The target is the mutator protein MutT from Hyphomicrobiales.

Target sequence: MRPIVGAMAIVFRREEILMIRRAKDPEAGLWSLPAGKIELGETMQAAAVRELAEETAVVAVAQRVLAPVEAMERDEAGRIKYHIVITPVLCVWTSGEPFAGDDAAEARWVKLADVNQLNLVSSFNLARLIALAAAPEGGCANKPLPWG

Starting binder: SNMVEVMKEILEILEELYEKLKNGDITEEEYEEIQEELRKKLEELKEKADEGDKKVQKFIVMLEGFLEENAFTEETSEVIVNFLKRVIAKNQ

Computed backbone of the complex, before any changes:
Amino acid sequence: MRPIVGAMAIVFRREEILMIRRAKDPEAGLWSLPAGKIELGETMQAAAVRELAEETAVVAVAQRVLAPVEAMERDEAGRIKYHIVITPVLCVWTSGEPFAGDDAAEARWVKLADVNQLNLVSSFNLARLIALAAAPEGGCANKPLPWG
Amino acid sequence: SNMVEVMKEILEILEELYEKLKNGDITEEEYEEIQEELRKKLEELKEKADEGDKKVQKFIVMLEGFLEENAFTEETSEVIVNFLKRVIAKNQ
């Protein structure tokens, strides 16, 4: 089995972030960001924007790709239950208000101050990803990136 | 005409708008005429759409937002065109 590659849309509006409550496993019922599998021939940016629109009816334009994270869990025997490489894409909102459907149980703008009050997915550190994405450019690095 | 036929008509209009925006070949008058045509087709779609069809309802909400926010650009038009293509494909 190989890791699955996904893209995730990070959409800020004022002091809020667009979030969804997952409808499907893994982690059904927990809060995350719009995301899904990258399709063959699709860029990370296009996948993030497409999944955003499909899950929420919100439209945004991709701004930049952030460092990947891994959504991964093991069972009690230590075997991999799932492994997804998530490519987060910072997007700029252009239109639409969240309308959830079959692909997400719920979608709404969440105040950044309230994110940690939600039952977030735990397969990766979503709260940290959100905080890093919300930070001003150039001011958030505590140590050099692995490649520089 | 039925729901799928109306969606295909909307797609043709959106594809034309996308190409005009992409080429920078659109006047303010043409833009407003296209938006008015989209408003009319949107109302037709709302009459024909099954409220239980979540994907069509999402498209309706998306198009309403574009018209309300005046959101059509080259980049955003490509997004809504591709979205509608996928909705049509799943309804055929």
């Amino acid at each position: 089995m190989r890791p699955i590659v996904g893209a995730m849309a990070i959409v800020f509006r004022r002091e809020e972030i667009l979030m969804i409550r997952r409808a499907k496993d893994p982690e059904a019922g927990l809060w995350s960001l719009p995301a899904g599998k990258i399709e063959l021939g699709e860029t990370m940016q296009a996948a993030a924007v497409r999944e955003l629109a499909e899950e929420t009816a919100v439209v945004a334009v991709a701004q930049r790709v952030l460092a990947p994270v891994e959504a991964m869990e093991r069972d009690e025997a230590g075997r991999i239950k799932y492994h997804i490489v998530i490519t987060p894409v910072l997007c700029v909102w252009t239109s639409g208000e969240p309308f959830a459907g079959d692909d997400a149980a719920e979608a709404r703008w969440v105040k950044l101050a309230d994110v940690n009050q939600l039952n977030l997915v735990s397969s990766f550190n979503l709260a940290r990803l959100i905080a890093l994405a919300a930070a001003p450019e150039g001011g958030c690095a505590n140590k050099p990136l692995p490649w520089g | 005409s039925n729901m799928v036929e109306v969606m295909k008509e909307i797609l043709e209009i959106l594809e034309e708008l996308y190409e005009k925006l992409k080429n920078g070949d659109i006047t303010e008058e043409e833009y407003e005429e296209i938006q008015e045509e989209l408003r009319k087709k949107l109302e037709e779609l709302k009459e024909k759409a099954d409220e239980g069809d979540k994907k069509v309802q999402k498209f309706i909400v998306m198009l309403e937002g574009f018209l309300e926010e005046n959101a059509f650009t080259e980049e955003t038009s490509e997004v809504i065109v591709n979205f509608l293509k996928r909705v049509i494909a799943k309804n055929q």

Every structure here, and every verdict on whether a mutation helps binding, harms it or leaves it alone, is computed rather than measured.

## Leucine at 58

What does Lys58Leu, in the binder's third helix, do? Predicted binding is reduced. The lysine hydrogen-bonds to the backbone of target Glu54 and lies against Glu54, Ala57, Phe99 and Ala100. Leucine keeps Ala57 and Phe99 and adds Gly101, but loses Glu54 and Ala100, and new hydrogen bonds from binder Lys54 and Glu69 do not compensate. A shorter, branched side chain may span this site poorly.

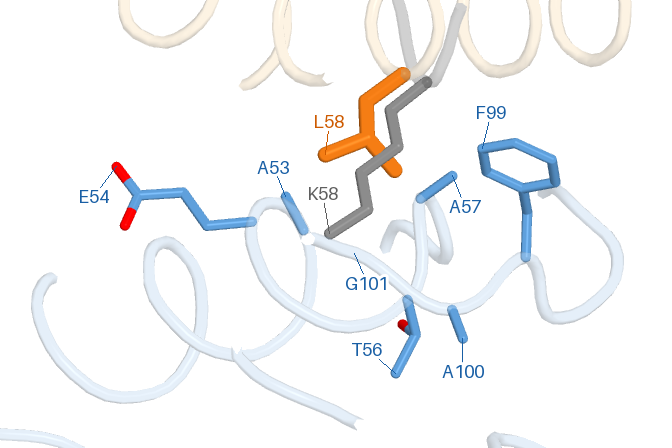
Lys58Leu near target Glu54, Ala57 and Phe99, with the old side chain gray, the new one orange and target residues blue. Dashes in these pictures mark polar contacts in a single prediction; the text counts only contacts that most of the models share.

## Isoleucine at 61

Does Val61Ile, one turn along the same helix, matter? It is predicted to be neutral. Both side chains rest on target Ala57 and Phe99, so the extra carbon finds no new partner.

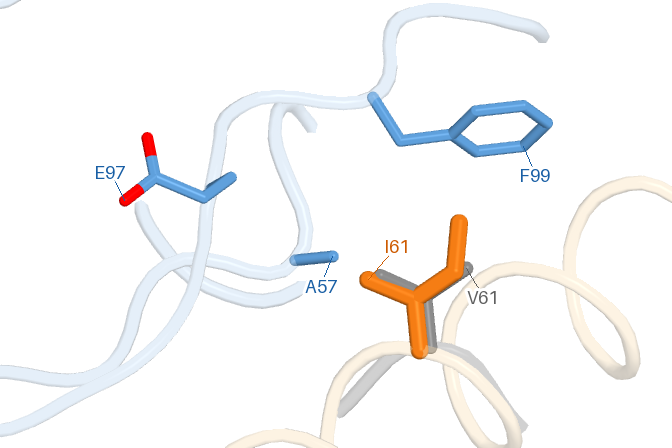
Val61Ile with target Ala57, Glu97 and Phe99.

## Positions 54, 58 and 71

How does a candidate with Lys54Tyr/Lys58Gln/Ala71Leu fare? The modelled interface deteriorates sharply. Originally, binder Lys54 touches target Asp102, Lys58 bonds to the target's Glu54 backbone, and Ala71, in a binder loop, grazes target Thr94 and Ser95. The candidate has no reliable bound arrangement, and the blame cannot be assigned to any one mutation.

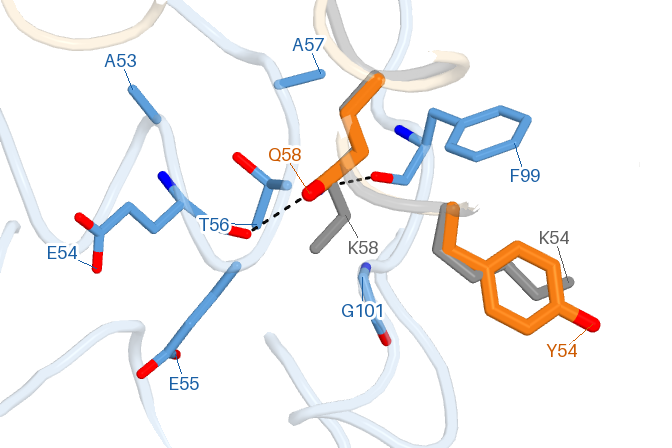
Lys58Gln and Lys54Tyr with target Glu54, Ala57, Phe99 and Gly101.

## Alanine at 86

What follows from Arg86Ala, in the binder's fourth helix? The result is a predicted loss. Arginine forms salt bridges with target Glu39 and Glu54, although it also lies against the like-charged Arg50. Alanine makes no lasting contact with the target. The missing bridges could contribute, but one substitution cannot show that they are required.

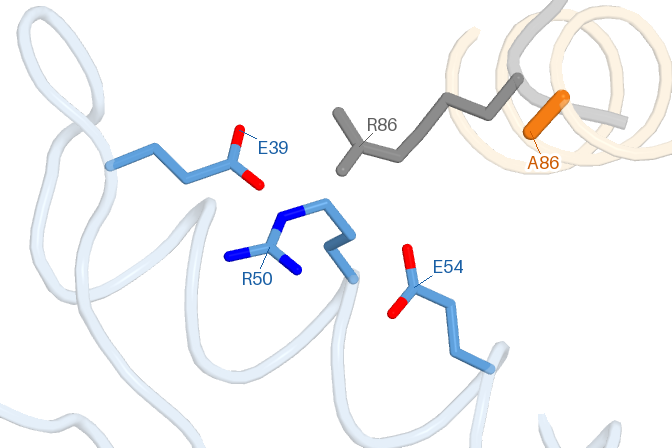
Arg86Ala with target Glu39, Arg50 and Glu54.

## Leucine at 75

Does Glu75Leu, earlier in the fourth helix, make a difference? Predicted binding is essentially unchanged. Glutamate and leucine both lean on Val61 in a target strand, which suggests that this contact uses the side chain's carbons and does not need its charge.

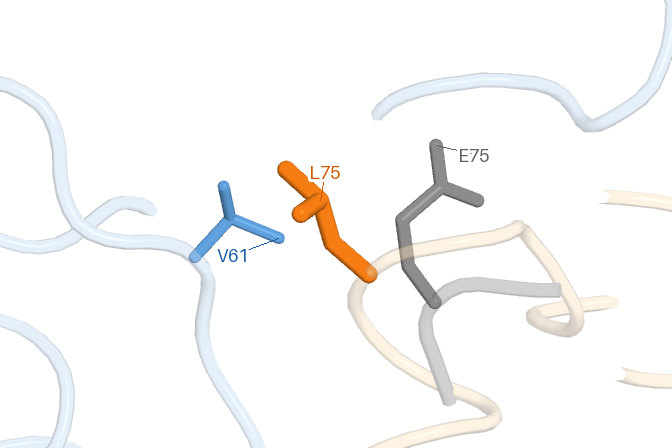
Glu75Leu beside target Val61.

## Valine at 75

And Glu75Val? This mutation is predicted to be deleterious. Valine still touches target Val61, and binder Lys55 even gains a salt bridge to target Asp102, so the contacts do not explain the result. Valine's shorter reach, or its poorer fit in helices, might.

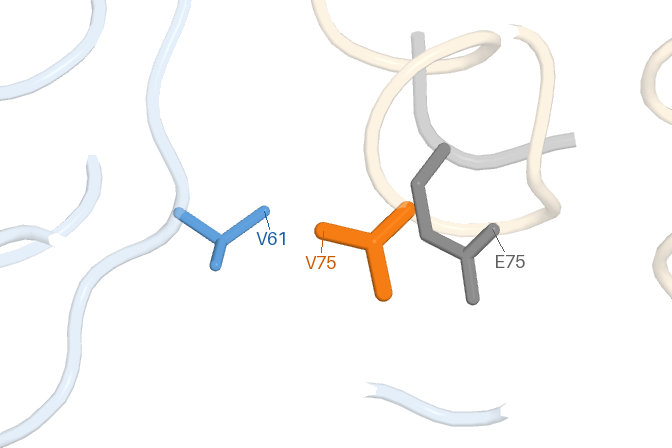
Glu75Val beside target Val61.

## Positions 55, 61 and 62

What happens with Lys55Asp/Val61Trp/Met62Thr, all in the third helix? The predicted loss is large, and the binder no longer docks convincingly. In the current lead, Lys55 only brushes target Asp103, Val61 meets Ala57 and Phe99, and Met62 covers Ala53, Ala57 and Val59. An acid near an acid, a bulky ring and a shortened hydrophobic side chain are all plausible causes, and this candidate cannot separate them.

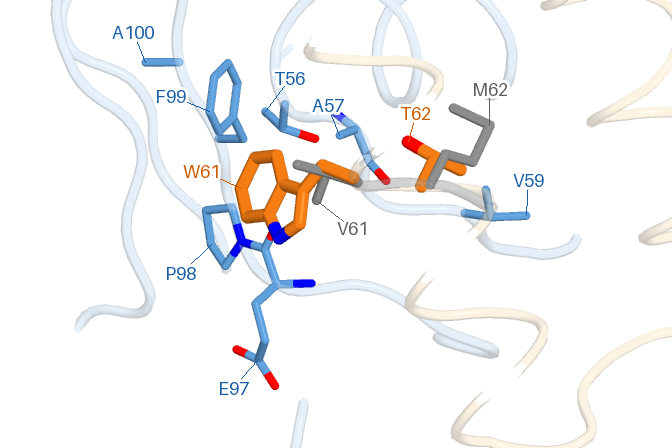
Val61Trp and Met62Thr, laid onto the earlier design's pose, with target Ala57, Val59 and Phe99.

## Tyrosine at 79

How is Val79Tyr received? Predicted binding is greatly reduced. The valine, in the binder's fourth helix, sits against Val49 of a target helix and Val59 of a target strand. With tyrosine, no dependable complex emerges, probably because a large ring with a polar tip cannot fit where a small hydrophobic group did.

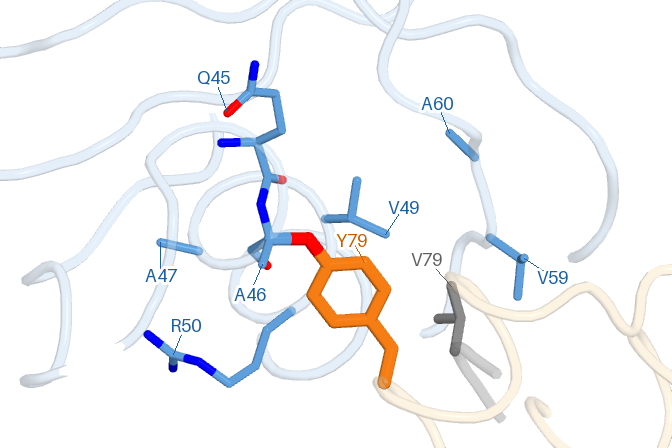
Val79Tyr with target Val49, Arg50 and Val59.

## Methionine at 71

What about Ala71Met, in the loop between the third and fourth helices? The modelled interface deteriorates. Alanine only skims target Thr94 and Ser95, whereas methionine settles on Thr94. Elsewhere, binder Phe66 takes over from Glu69 against target Ser95, and Lys58 gains a hydrogen bond to the target's Glu55 backbone. These shifts offer no clear reason for the decline.

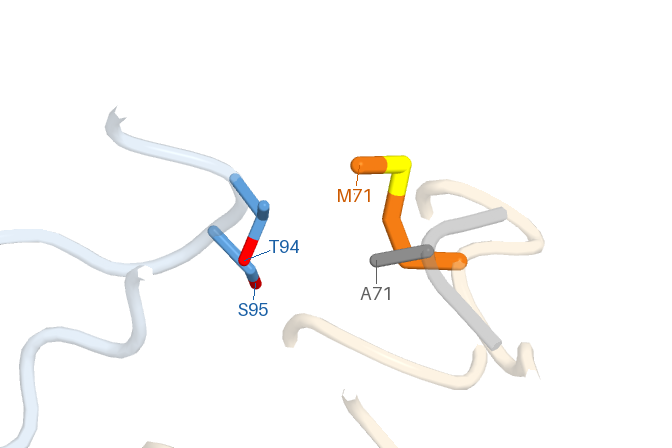
Ala71Met with target Thr94 and Ser95.

## Tyrosine at 83

Does the hydroxyl added by Phe83Tyr count for anything? The mutation is predicted to be neutral. From the fourth helix, phenylalanine lies on target Ala53 and Glu54, while tyrosine keeps only Glu54. Either ring seems acceptable, and the current lead remains the starting design.

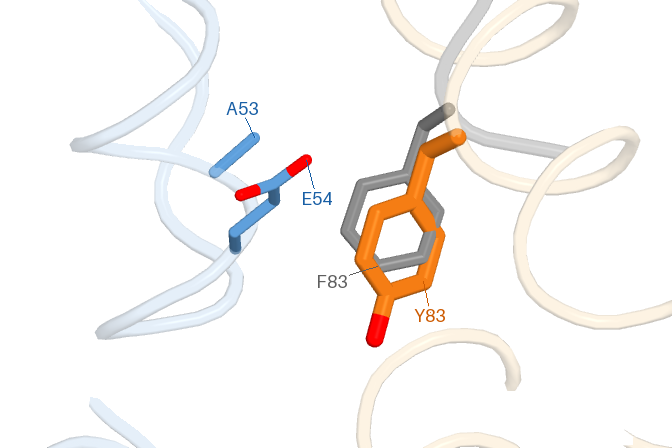
Phe83Tyr with target Ala53 and Glu54.

## Positions 54, 58 and 86

Where does Lys54Tyr/Lys58Asn/Arg86His lead? It is predicted to be strongly deleterious, leaving no trustworthy binding pose. The original residues contact target Asp102, Glu54 and Glu39, among others, so losing positive charge across this acidic surface may matter. Lys54Tyr also appeared in an earlier large loss, but neither candidate tests it alone.

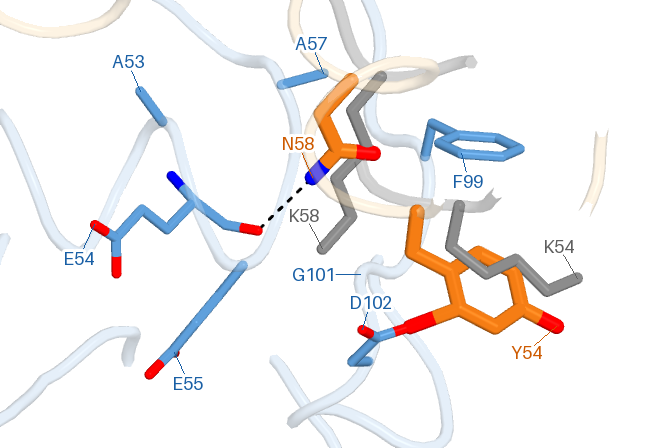
Lys58Asn and Lys54Tyr with target Glu54, Phe99 and Asp102.

## Methionine at 58

What does Lys58Met do? The modelled interface improves, and this candidate becomes the current lead. Methionine gives up lysine's hydrogen bond and its contact with target Ala100, but lies along Glu54, Glu55, Thr56 and Ala57 at the end of the target helix, and meets Phe99 and Gly101 in a loop. Leucine lost the same bond and fared worse, so the likely advantage is a long, flexible, unbranched chain that can follow this surface.

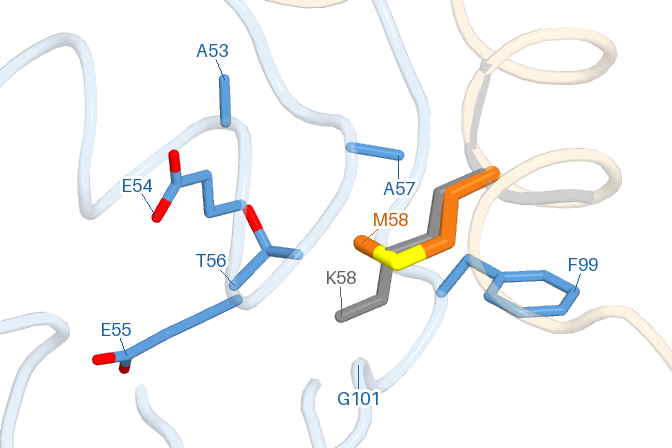
Lys58Met with target Glu54, Glu55, Thr56, Ala57, Phe99 and Gly101.

## Tyrosine at 86

With Met58 in place, how does Arg86Tyr perform? Predicted binding falls steeply. The salt bridges to target Glu39 and Glu54 vanish, and tyrosine finds no stable partner. Distant contacts also change: binder Lys54 reaches target Phe99, and Phe66 replaces Glu69 against target Ser95, adding a backbone hydrogen bond. The ring may be disturbing how the whole binder sits.

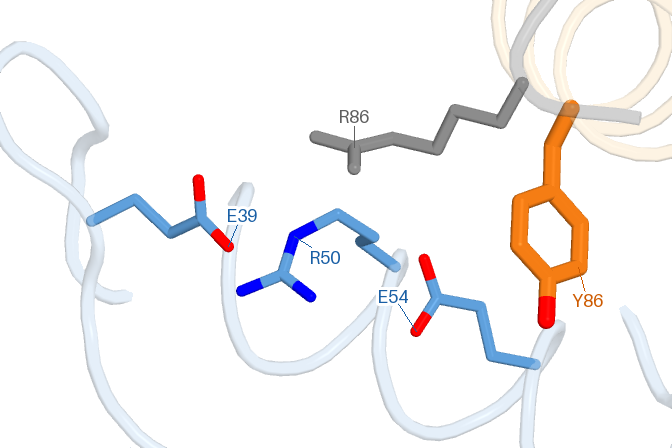
Arg86Tyr with target Glu39, Arg50 and Glu54.

## Serine at 86

And Arg86Ser? Predicted binding is about the same, so the current lead keeps its arginine. Serine also forfeits the bridges to target Glu39 and Glu54 and has no persistent contact, so their absence cannot by itself explain the other results here. A small polar residue may suit this charged patch, and it avoids the repulsion from target Arg50. Why alanine did worse is unclear, though it was tested before Met58 arrived.

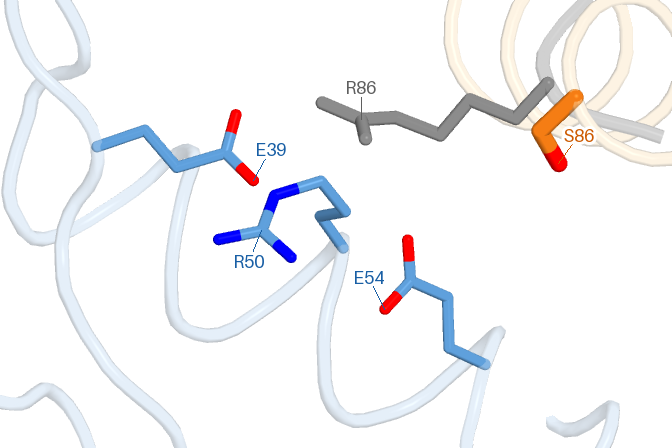
Arg86Ser with target Glu39, Arg50 and Glu54.

## Alanine at 75

What is the effect of Glu75Ala? It brings a predicted loss. Alanine scarcely reaches target Val61, on which glutamate rested, and binder Glu69 loses its contact with target Trp93. Since leucine was tolerated and valine was not, length seems to matter more than charge here.

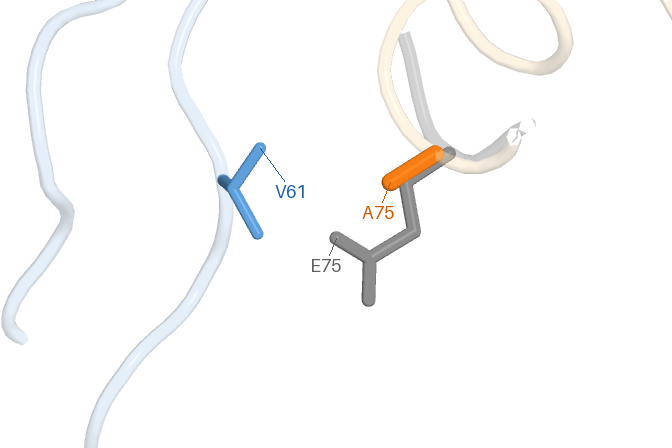
Glu75Ala beside target Val61.

## Glutamine at 66

How does Phe66Gln, late in the third helix, turn out? It is predicted to be beneficial, and joins Met58 in the current lead. Phenylalanine lay on target Val59, whereas glutamine hydrogen-bonds to Thr94 and Ser95 in a target strand. Binder Ala71 now rests on Thr94 too, while Val79 loses touch with target Val59. An amide can both donate and accept hydrogen bonds, which apparently serves this polar stretch better than a ring does.

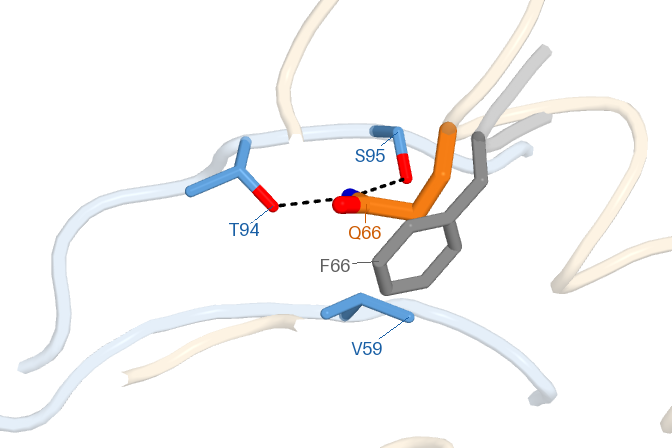
Phe66Gln with target Val59, Thr94 and Ser95.

## Positions 17, 61 and 82

What comes of Leu17Met/Val61Gln/Asn82Asp? Together they give a predicted gain, and all are carried forward. Binder Gln61 keeps valine's contact with target Phe99 and adds a hydrogen bond to the backbone of Glu97. Asp82, in the fourth helix, comes just within reach of target Arg50, an opposite charge, where asparagine had no regular partner. Position 17, in the first helix, has no steady contact before or after. The new bond is an appealing explanation, but no candidate isolates it.

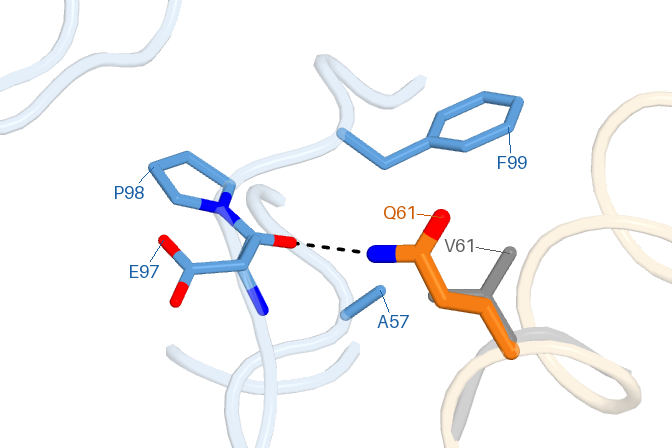
Val61Gln with target Ala57, Glu97, Pro98 and Phe99.

## The resulting design

The best design carries Leu17Met/Lys58Met/Val61Gln/Phe66Gln/Asn82Asp. Its predicted binding is greatly improved over the start, and its interface is modelled with confidence.

Final binder: SNMVEVMKEILEILEEMYEKLKNGDITEEEYEEIQEELRKKLEELKEKADEGDKKVQMFIQMLEGQLEENAFTEETSEVIVDFLKRVIAKNQ

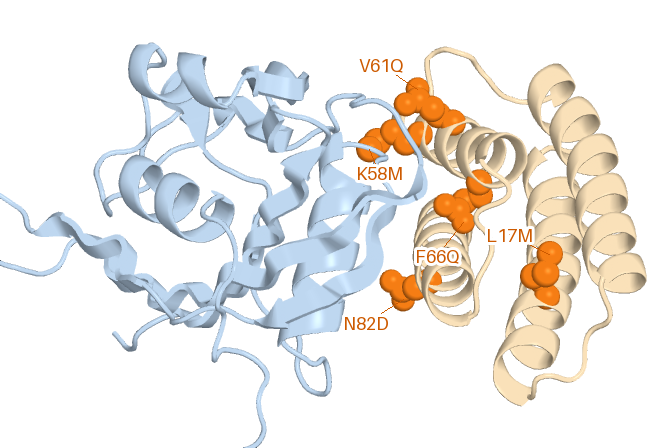
The whole final complex, with the target pale blue, the binder pale orange and the side chains that differ from the start as orange spheres.

## What MutT asks of a binder

Along the binder's third helix, the predictions favor a long, unbranched hydrophobic side chain at 58, stretching from target Glu54 to Phe99, and glutamine at 66, bonding to target Thr94 and Ser95. Glutamine at 61 reaches the target's Glu97 backbone, though its benefit, like that of Met17 and Asp82, is seen only in combination. Met62 covers target Ala53, Ala57 and Val59, while Lys54 and Gln57 flank Phe99 and Glu69 meets Trp93 and Ser95; none of these binder residues was varied alone.

In the fourth helix, where Thr76 rests on target Val59 and Thr94, the predictions favor a compact hydrophobic residue at 79 against target Val49, and enough length at 75 to lie on target Val61. Either phenylalanine or tyrosine serves at 83. Arginine at 86 pairs with target Glu39 and Glu54, yet serine does about as well.

The predictions argue most strongly against tyrosine at 79 or 86, and against the combinations that replaced both Lys54 and Lys58 or remade 55, 61 and 62 together. They also disfavor leucine at 58, methionine at 71, valine or alanine at 75, and alanine at 86.